Edits to a nanobody designed against aphid slowmo

The target is the protein slowmo from aphids (Aphidomorpha). The site brings together two stretches of its chain, each a loop leading into a helix, and presents aromatic and aliphatic side chains among a few polar ones.

Target sequence: MKIWTVQHTFNYPWETVVQAAWNKYPNPMNTAVLGIDVIDRQVINGELHSHRLVTTRWTLPNWACALMGPISTFYASEYSKVNRDRRQLKLDSQNLSLGPFVIVREKLTYKPHPDDPQKTLLKQTAYVTVEGLPCSGYIENILTSKISGNAAKGRQAIEWVIEKLQHKQSL

Starting nanobody (VHH) sequence: EVQLVESGGGQVETGGSLRLSCQASGSISSLDLTAWFRQRPGKEREFVATIMSVDGKTTYGSSVKGRFTISRDNAKSTVYLQMNSLKPEDTAVYYCYAGDETTGSWGQGTQVTVSS

This is the structural model for those sequences.
């Protein structure tokens, strides 16, 4: 198992960041995201609960595909909760694809920064487990690198959406 | 892309030994992974042994660990599989694989038959 964690501070209020996170796909920074499908959405006890299917294109080394089978498309189940009163967005996702050999779980939390309510703190953690395959540690490293790259593109997408929304408001 | 040709297969008694060779048409030192796989009768192809080029680390399938040894000779562009203490369940077609990020090559396979 490899554990990857990042914390990031957005220089925007929580409401602004969450609105942008909701609208970040499609974006020019991460073309690997092929689709997002809303499976279910409910308001429960003042929280908006959403279940989405996220579809991405993955490019793995040929030798990894020889061990795992041909892989070009990655499906993930994402659950999210938005609580406006607590100013908290949580996301929890897990892969549906790559069979029993690979487990990728991601957890994201967006909250107002504890030191500055005009900023937003993102904490993101990924858990990558490869079992029942040779070279599992090398494959875990490759998958973790892909996740880190996609996470960076996701943060850039959020800032791009914010800039787009604020440009409209300034006029 | 390299071409791979396996040799050294044949028939051997239980408890016997064989050495498989995989001759590559070009350098294997720059490829990320070289490996042996096998396909037993009526079964899916399965991993037997690997070598990673970056650190020379070897990995073995649980059913062959301690009995089989993968090695390579970069100067001869050859990958070997030393098979000791052979069992009837080791009867299979053995395939050589070599690949990197963008390319991957399989040999044609060599038959190993272990008699009771």
């Amino acid at each position: 198992m490899k554990i990857w964690t990042v914390q990031h501070t957005f220089n925007y209020p929580w409401e602004t960041v969450v609105q942008a996170a909701w609208n970040k796909y499609p974006n020019p920074m991460n073309t690997a995201v092929l689709g997002i499908d809303v499976i279910d959405r409910q308001v429960i006890n003042g929280e908006l609960h959403s279940h989405r299917l996220v579809t991405t294109r993955w490019t793995l080394p040929n030798w990894a595909c020889a061990l795992m089978g041909p892989i070009s498309t990655f499906y993930a189940s994402e659950y999210s909760k938005v609580n406006r009163d607590r100013r908290q967005l949580k996301l929890d996702s897990q892969n549906l694809s790559l069979g029993p050999f690979v487990i990728v779980r991601e957890k994201l939390t967006y909250k107002p920064h504890p030191d500055d309510p005009q900023k937003t703190l993102l904490k993101q953690t990924a858990y990558v487990t490869v079992e029942g395959l040779p070279c599992s540690g090398y494959i875990e490293n490759i998958l973790t690198s892909k996740i880190s790259g996609n996470a960076a593109k996701g943060r850039q997408a959020i800032e791009w959406v914010i800039e787009k929304l604020q440009h409209k408001q300034s006029l | 892309e390299v071409q791979l040709v396996e040799s050294g297969g044949g028939q051997v008694e239980t408890g016997g030994s064989l050495r498989l060779s995989c001759q590559a048409s070009g350098s294997i030192s720059s490829l990320d992974l070289t490996a042996w796989f096998r396909q037993r009768p009526g079964k899916e192809r399965e991993f037997v042994a690997t070598i990673m080029s970056v650190d020379g680390k070897t990995t073995y399938g649980s059913s062959v660990k301690g009995r089989f040894t993968i090695s390579r000779d970069n100067a001869k562009s050859t990958v070997y599989l030393q098979m000791n203490s052979l069992k009837p369940e080791d009867t299979a077609v053995y395939y050589c694989y070599a690949g990197d990020e963008t390319t991957g090559s399989w040999g044609q396979g060599t038959q190993v038959t272990v008699s009771s």

On the target, loop residues Thr59, Leu60 and Pro61 lead into helical Asn62, Trp63, Ala66 and Leu67, while loop residues Pro134 and Cys135 precede helical Tyr138, Ile142 and Lys146. Numbering is sequential along each chain and follows no antibody scheme. All structures and binding effects here are model predictions, and experiments might show otherwise. Each step edits the best design so far, called the template, and is compared with it.

Step 1. With binder Tyr97 to Trp, Gly99 to Leu and Gly104 to Leu, predicted binding is greatly impaired. In the template's CDR3, Tyr97 hydrogen-bonds to target Asn62 and the Trp63 backbone and rests against Trp63 and Ala66. Gly99 and Gly104 graze target Trp63 and Asn62, respectively. The variant cannot be placed reliably on the target. Added bulk may crowd this helix, but no edit can be singled out.

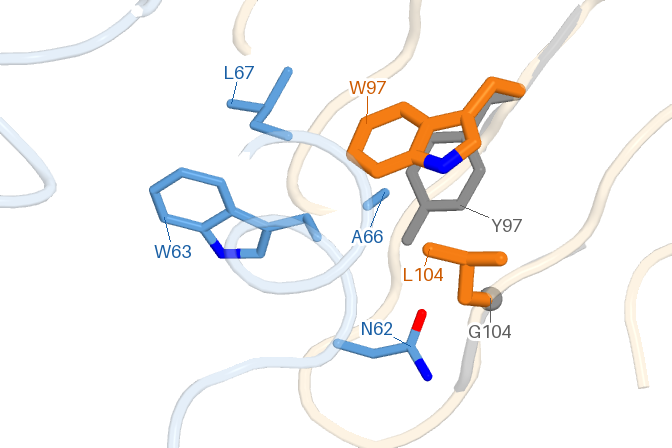
Binder Tyr97 to Trp and Gly104 to Leu, overlaid on the template pose near target Asn62, Trp63, Ala66 and Leu67, with old side chains gray, new ones orange and target residues blue. Each close-up shows one of several predicted models, with close polar atoms joined by dashes; the text follows the consensus of the predictions, so the two can differ.

Step 2. Met52 to Trp, Thr59 to Ser and Tyr97 to Lys in the nanobody likely give a much poorer binder than the template. In CDR2, Met52 originally lies against target Trp63, Cys135 and Tyr138, bridging both stretches, and binder Thr59 meets target Pro134. No dependable complex emerges. A rigid indole may not fit where methionine does, and lysine lacks the ring of Tyr97.

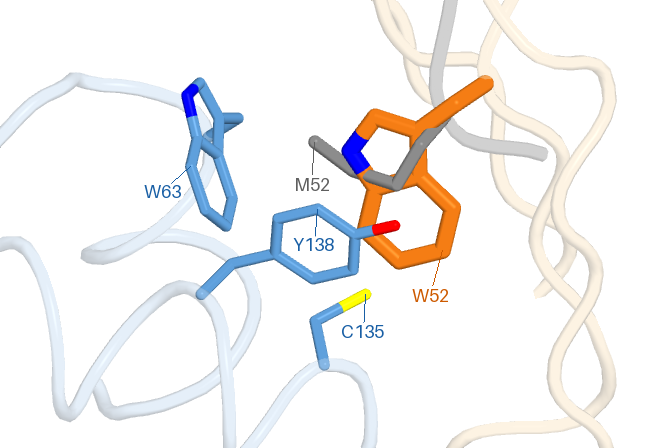
Binder Met52 to Trp, overlaid on the template pose near target Trp63, Cys135 and Tyr138.

Step 3. Following binder Tyr97 to Ser alone, predicted binding is sharply reduced. The binding geometry becomes uncertain, and this time one edit is responsible. Serine keeps a hydroxyl but is presumably too short to reach target Asn62 and the Trp63 backbone, or to cover Trp63 and Ala66.

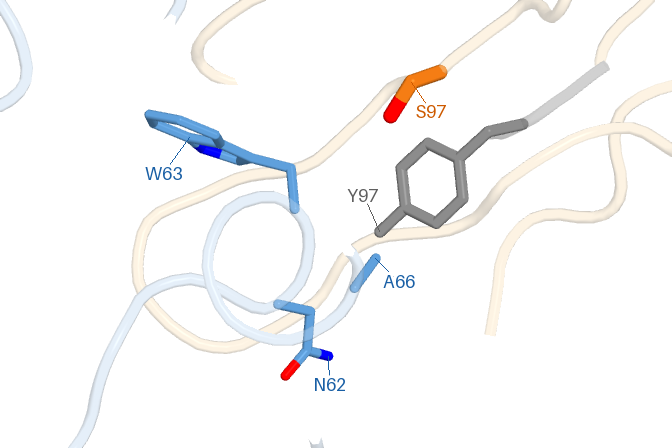
Binder Tyr97 to Ser beside target Asn62, Trp63 and Ala66.

Step 4. Binder Tyr97 to Ile with Asp100 to Thr probably impairs binding severely. Isoleucine is hydrophobic but cannot make the tyrosine's side-chain hydrogen bonds. Asp100 in CDR3 pairs backbone to backbone with target Asn62 and Trp63, which threonine could do in principle, but the variant has no credible placement in which to check this.

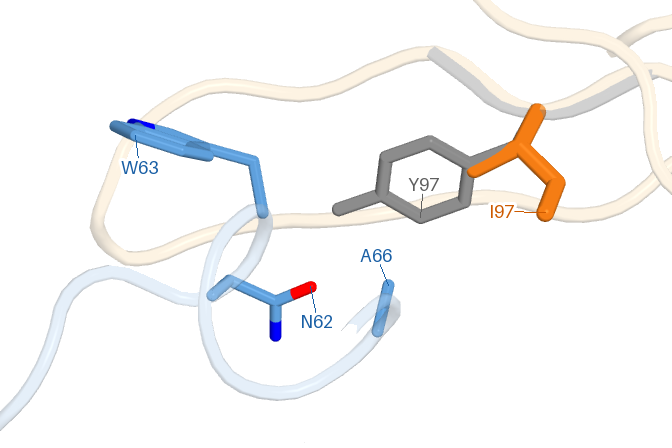
Binder Tyr97 to Ile, overlaid on the template pose near target Asn62, Trp63 and Ala66.

Step 5. Under binder Val54 to Tyr, Asp100 to Val and Glu101 to Leu, modelled binding is greatly impaired. In the template, Val54 of CDR2 only brushes target Tyr138, while Glu101 of CDR3 leans on target Pro61 and pairs with the Asn62 backbone. The variant finds no settled orientation despite keeping Tyr97. Hydrophobic replacements for both acidic residues may reshape CDR3, or the new ring may crowd CDR2.

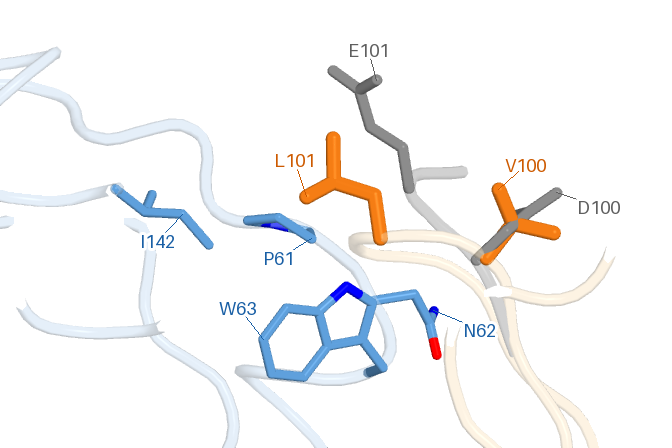
Binder Glu101 to Leu and Asp100 to Val, overlaid on the template pose near target Pro61, Asn62, Trp63 and Ile142.

Step 6. Leu33 to Met in CDR1 likely gives a better binder than the template. Leucine contacts only target Trp63, whereas methionine also reaches Leu67, suggesting that a longer, flexible chain suits this hydrophobic helix face. Binder Phe47 gains packing against target Leu67, and binder Asp55 against target Tyr138, although binder Asp32 loses its hydrogen bond to target Trp63. Met33 is carried forward.

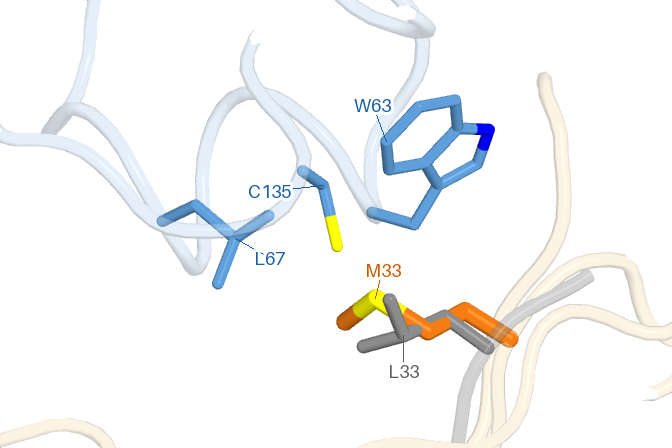
Binder Leu33 to Met beside target Trp63, Leu67 and Cys135.

Step 7. Following binder Thr34 to Leu, Glu101 to Tyr and Gly104 to Asp, predicted binding is essentially unaltered. Tyr101 keeps the glutamate's contacts, adds packing with target Leu60, and hydrogen-bonds to the target's Thr59 backbone and Lys146. Asp104 settles against target Asn62, while position 34 in CDR1 has no lasting contact either way. The contacts do not explain the lack of gain, and the edits are not kept.

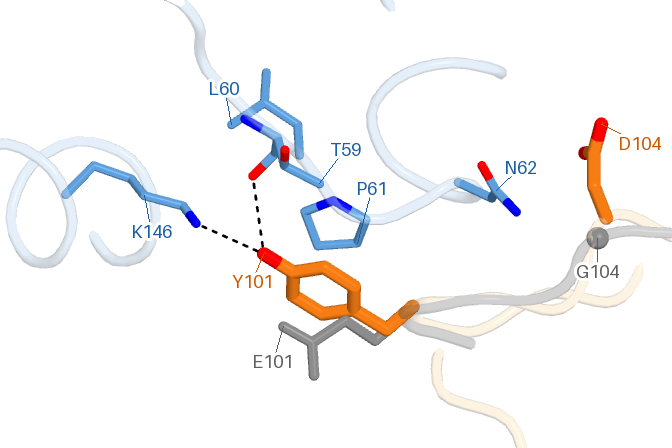
Binder Glu101 to Tyr and Gly104 to Asp beside target Thr59, Leu60, Pro61, Asn62 and Lys146.

Step 8. Binder Gly104 to Asp alone probably makes no appreciable difference to binding. Aspartate again rests on target Asn62, which glycine hardly reaches, and binder Asp32 regains its hydrogen bond to target Trp63. The position appears to accept a small polar side chain without clear benefit, so the template stands.

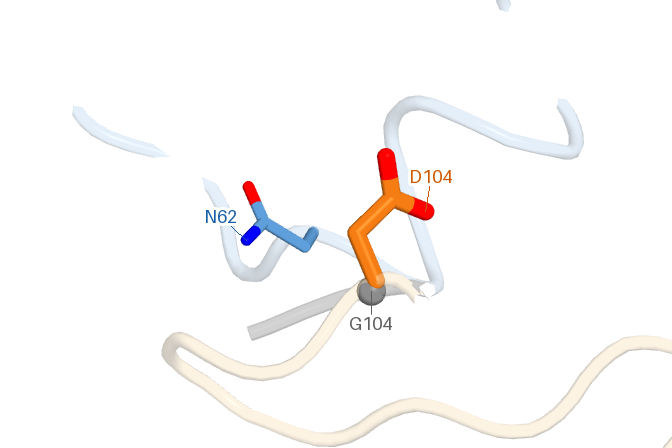
Binder Gly104 to Asp beside target Asn62.

Step 9. With binder Thr50 to Asp, Tyr97 to Phe and Gly104 to Asn, computed binding is impaired. The nanobody shifts on the site. In CDR2, Thr50 only skims target Cys135, whereas Asp50 contacts Pro134 and Cys135 and hydrogen-bonds to the latter's backbone. Asn104 hydrogen-bonds to target Asn62 and meets Trp63 and Ala66. Phe97 lies against target Trp63 and Leu67 but lacks the tyrosine's bonds to the Asn62 and Trp63 backbone. Binder Met33 trades target Leu67 for Pro134 and Cys135, and framework Phe37 and Phe47 lose target Ala66 and Leu67, respectively. These losses apparently outweigh the gains.

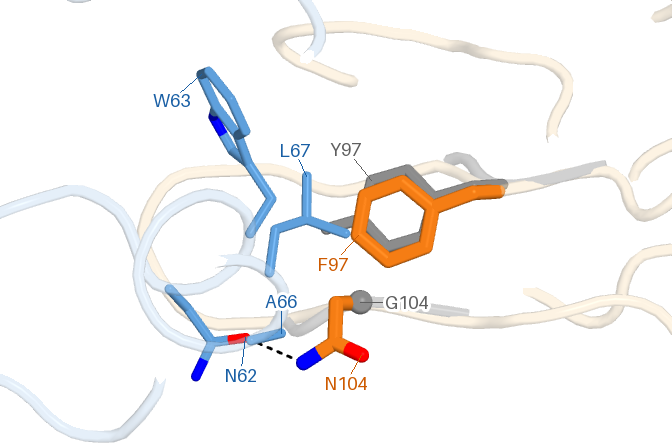
Binder Tyr97 to Phe and Gly104 to Asn near target Asn62, Trp63, Ala66 and Leu67, with the template overlaid on the new pose.

Step 10. Tyr97 to Phe and Glu101 to Ile in CDR3 likely make a far poorer binder than the template. No trustworthy arrangement is found. The hydroxyl that bonds to the target backbone is missing again, and branched isoleucine may disturb the main-chain pairing with target Asn62. Since Phe97 allows a defined complex in step 9, the accompanying edits seem to matter too.

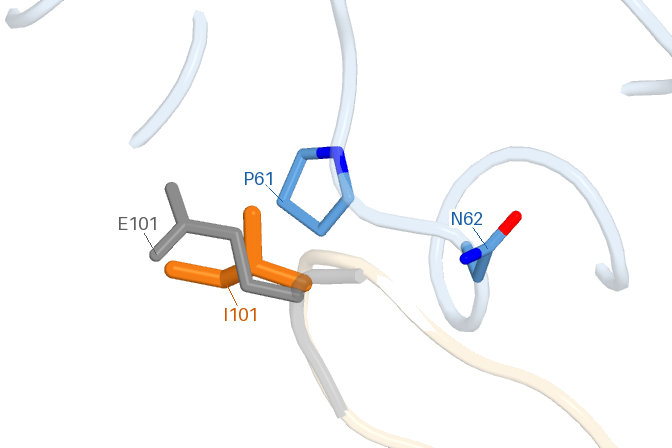
Binder Glu101 to Ile, overlaid on the template pose near target Pro61 and Asn62.

Step 11. Following binder Thr59 to Met, Tyr97 to Val and Glu101 to Asn, expected binding is much reduced. The variant's placement is unresolved, so the fate of the old contacts of Thr59 and Glu101, including target Pro134 and Pro61, is unknown. Valine offers neither ring nor hydroxyl, which could suffice to explain the loss.

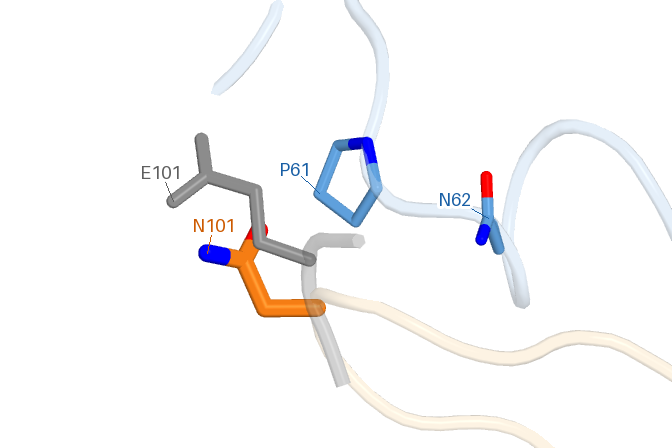
Binder Glu101 to Asn beside target Pro61 and Asn62.

Step 12. Binder Asp32 to Lys, Lys57 to Ile and Gly99 to Leu together probably impair binding heavily. In the template, Asp32 of CDR1 sits against target Trp63, Gly99 grazes that same residue, and Lys57 of CDR2 scarcely reaches target Tyr138. Charge reversal or added bulk around the tryptophan is a plausible cause, though no reliable complex is available to support either.

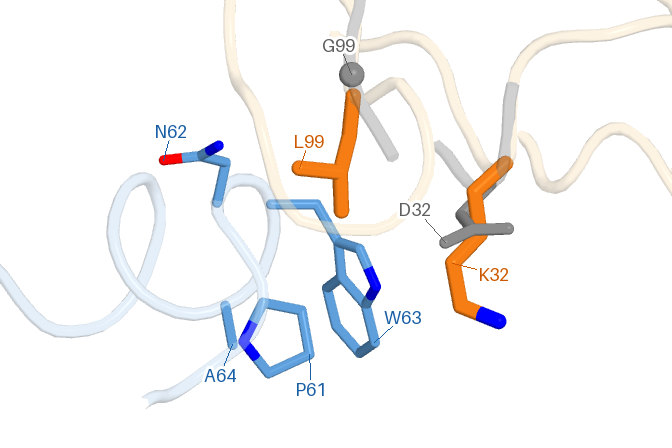
Binder Asp32 to Lys and Gly99 to Leu, overlaid on the template pose near target Pro61, Asn62, Trp63 and Ala64.

Step 13. Under binder Asp55 to Glu, Tyr97 to Asn and Gly104 to Phe, predicted binding is severely impaired. Asp55 in CDR2 hydrogen-bonds to and rests against target Tyr138, a fit that longer glutamate might spoil. Asparagine probably lacks the reach of Tyr97, and phenylalanine adds bulk beside target Asn62. The variant docks in no convincing way, and these effects cannot be separated.

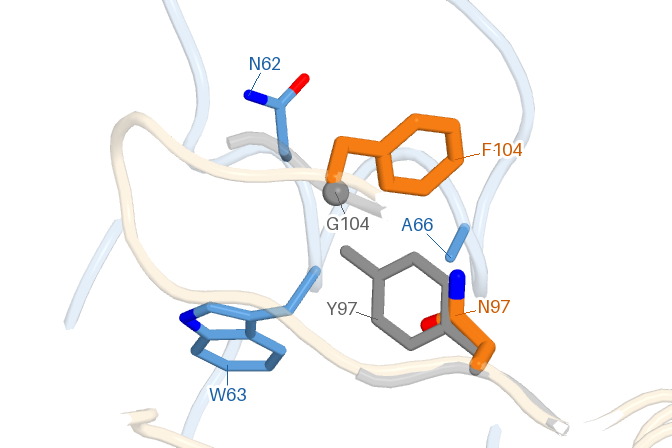
Binder Tyr97 to Asn and Gly104 to Phe, overlaid on the template pose near target Asn62, Trp63 and Ala66.

Step 14. Lys57 to Tyr and Tyr97 to Val in the nanobody likely yield a much weaker binder than the template. As with Val97 in step 11, the complex is poorly defined. Lys57 has only marginal contact with target Tyr138, so losing the hold of Tyr97 on target Asn62 and Trp63 is the likelier cause.

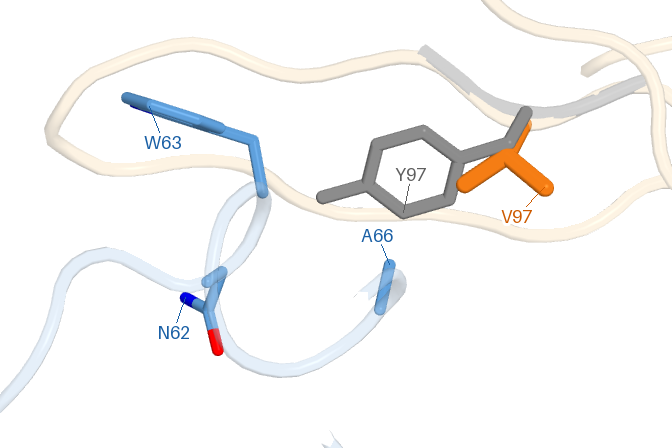
Binder Tyr97 to Val, overlaid on the template pose near target Asn62, Trp63 and Ala66.

Step 15. Following binder Thr59 to Ile, Glu101 to Tyr and Gly104 to Asp, predicted binding is enhanced. Ile59 exchanges the threonine's contact with target Pro134 for Cys135 and Tyr138, plausible partners for a nonpolar side chain. Tyr101 spreads across target Thr59, Leu60 and Pro61, with the hydrogen bonds seen in step 7. Asp104 meets target Asn62, and binder Asp32 recovers its bond to target Trp63. Comparison with step 7 points toward Ile59, but that variant also carries Leu34, so the edit is not isolated. All three edits enter the template.

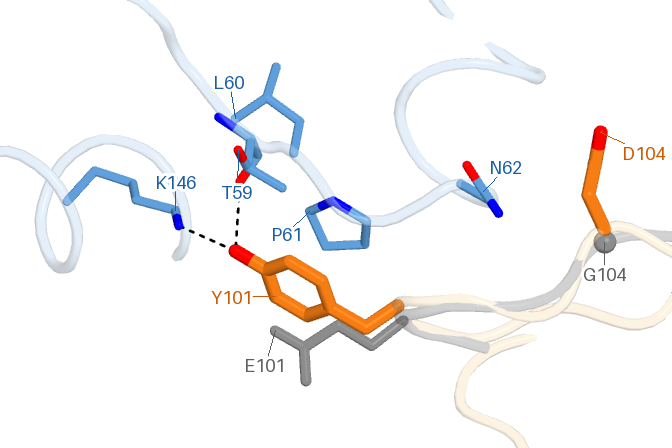
Binder Glu101 to Tyr and Gly104 to Asp beside target Thr59, Leu60, Pro61, Asn62 and Lys146.

Step 16. Binder Thr34 to Leu probably leaves binding about the same. Neither side chain engages the target consistently, and Thr34 stays. This makes it less likely that Leu34 masks a gain in step 7, and strengthens the inference that Ile59 contributes in step 15, alone or with the CDR3 edits.

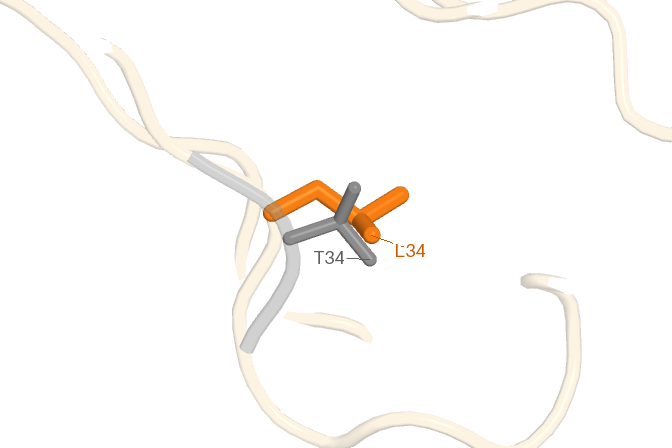
Binder Thr34 to Leu, with no target residue near enough to draw.

Step 17. With binder Gly56 to Asp and Thr103 to Val, modelled binding is improved. Position 56 in CDR2 has no persistent target contact before or after. In CDR3, a glancing contact of Thr103 with target Asn62 becomes a hydrogen bond from the Val103 backbone, and the backbones of binder Asp100 and Tyr101 also form new bonds to Asn62. In exchange, Asp100 loses its bond to the target backbone at Trp63, and Tyr101 those at Thr59 and Asn62. Valine may act indirectly through loop shape, but a contribution from Asp56 cannot be excluded. Both edits are kept.

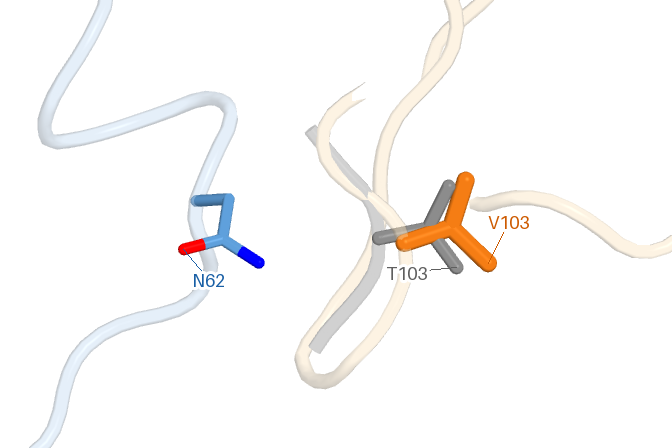
Binder Thr103 to Val beside target Asn62.

The best design is that of step 17, carrying Leu33 to Met, Gly56 to Asp, Thr59 to Ile, Glu101 to Tyr, Thr103 to Val and Gly104 to Asp. It is predicted to bind far better than the starting nanobody, and its interface is modelled with moderate confidence.

Final sequence: EVQLVESGGGQVETGGSLRLSCQASGSISSLDMTAWFRQRPGKEREFVATIMSVDDKTIYGSSVKGRFTISRDNAKSTVYLQMNSLKPEDTAVYYCYAGDYTVDSWGQGTQVTVSS

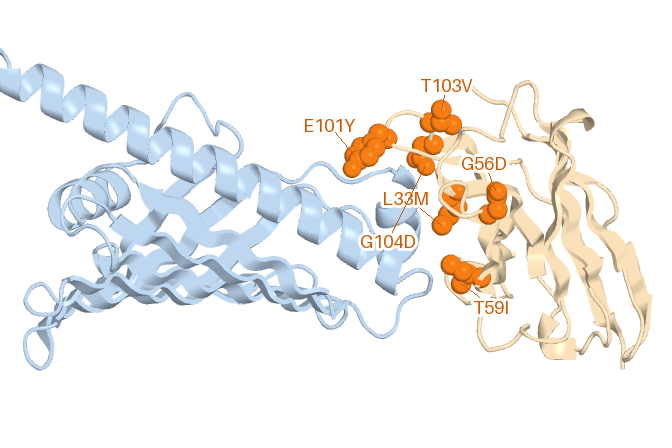
The final complex, with the target pale blue, the binder pale orange and side chains that differ from the start as orange spheres.

The predictions favor a binder that surrounds target Trp63 and supplies hydrogen bonds around Asn62. The clearest preference is for tyrosine at binder position 97, whose ring meets the tryptophan while its hydroxyl appears to anchor the target backbone. Flexible methionine is favored over leucine at binder position 33, joining Asp32 and Met52 around the same tryptophan, while framework Phe37 and Phe47 cover target Leu67. Against target Tyr138, the favored design combines nonpolar Met52, Val54 and Ile59 with hydrogen-bonding Asp55. In CDR3 it lays aromatic Tyr101 along the target loop and turns the backbone of residues 100, 101 and 103 toward target Asn62, although the edits there, like Ile59, show a predicted gain only in combinations.

The predictions disfavor every tested variant lacking Tyr97. Less certainly, because the edits come in groups, they argue against bulk at binder positions 99 and 104, lysine at 32, and aliphatic replacements at 100 and 101. Extra contacts alone do not assure better predicted binding, particularly when they come at the expense of those on the target's Trp63 helix.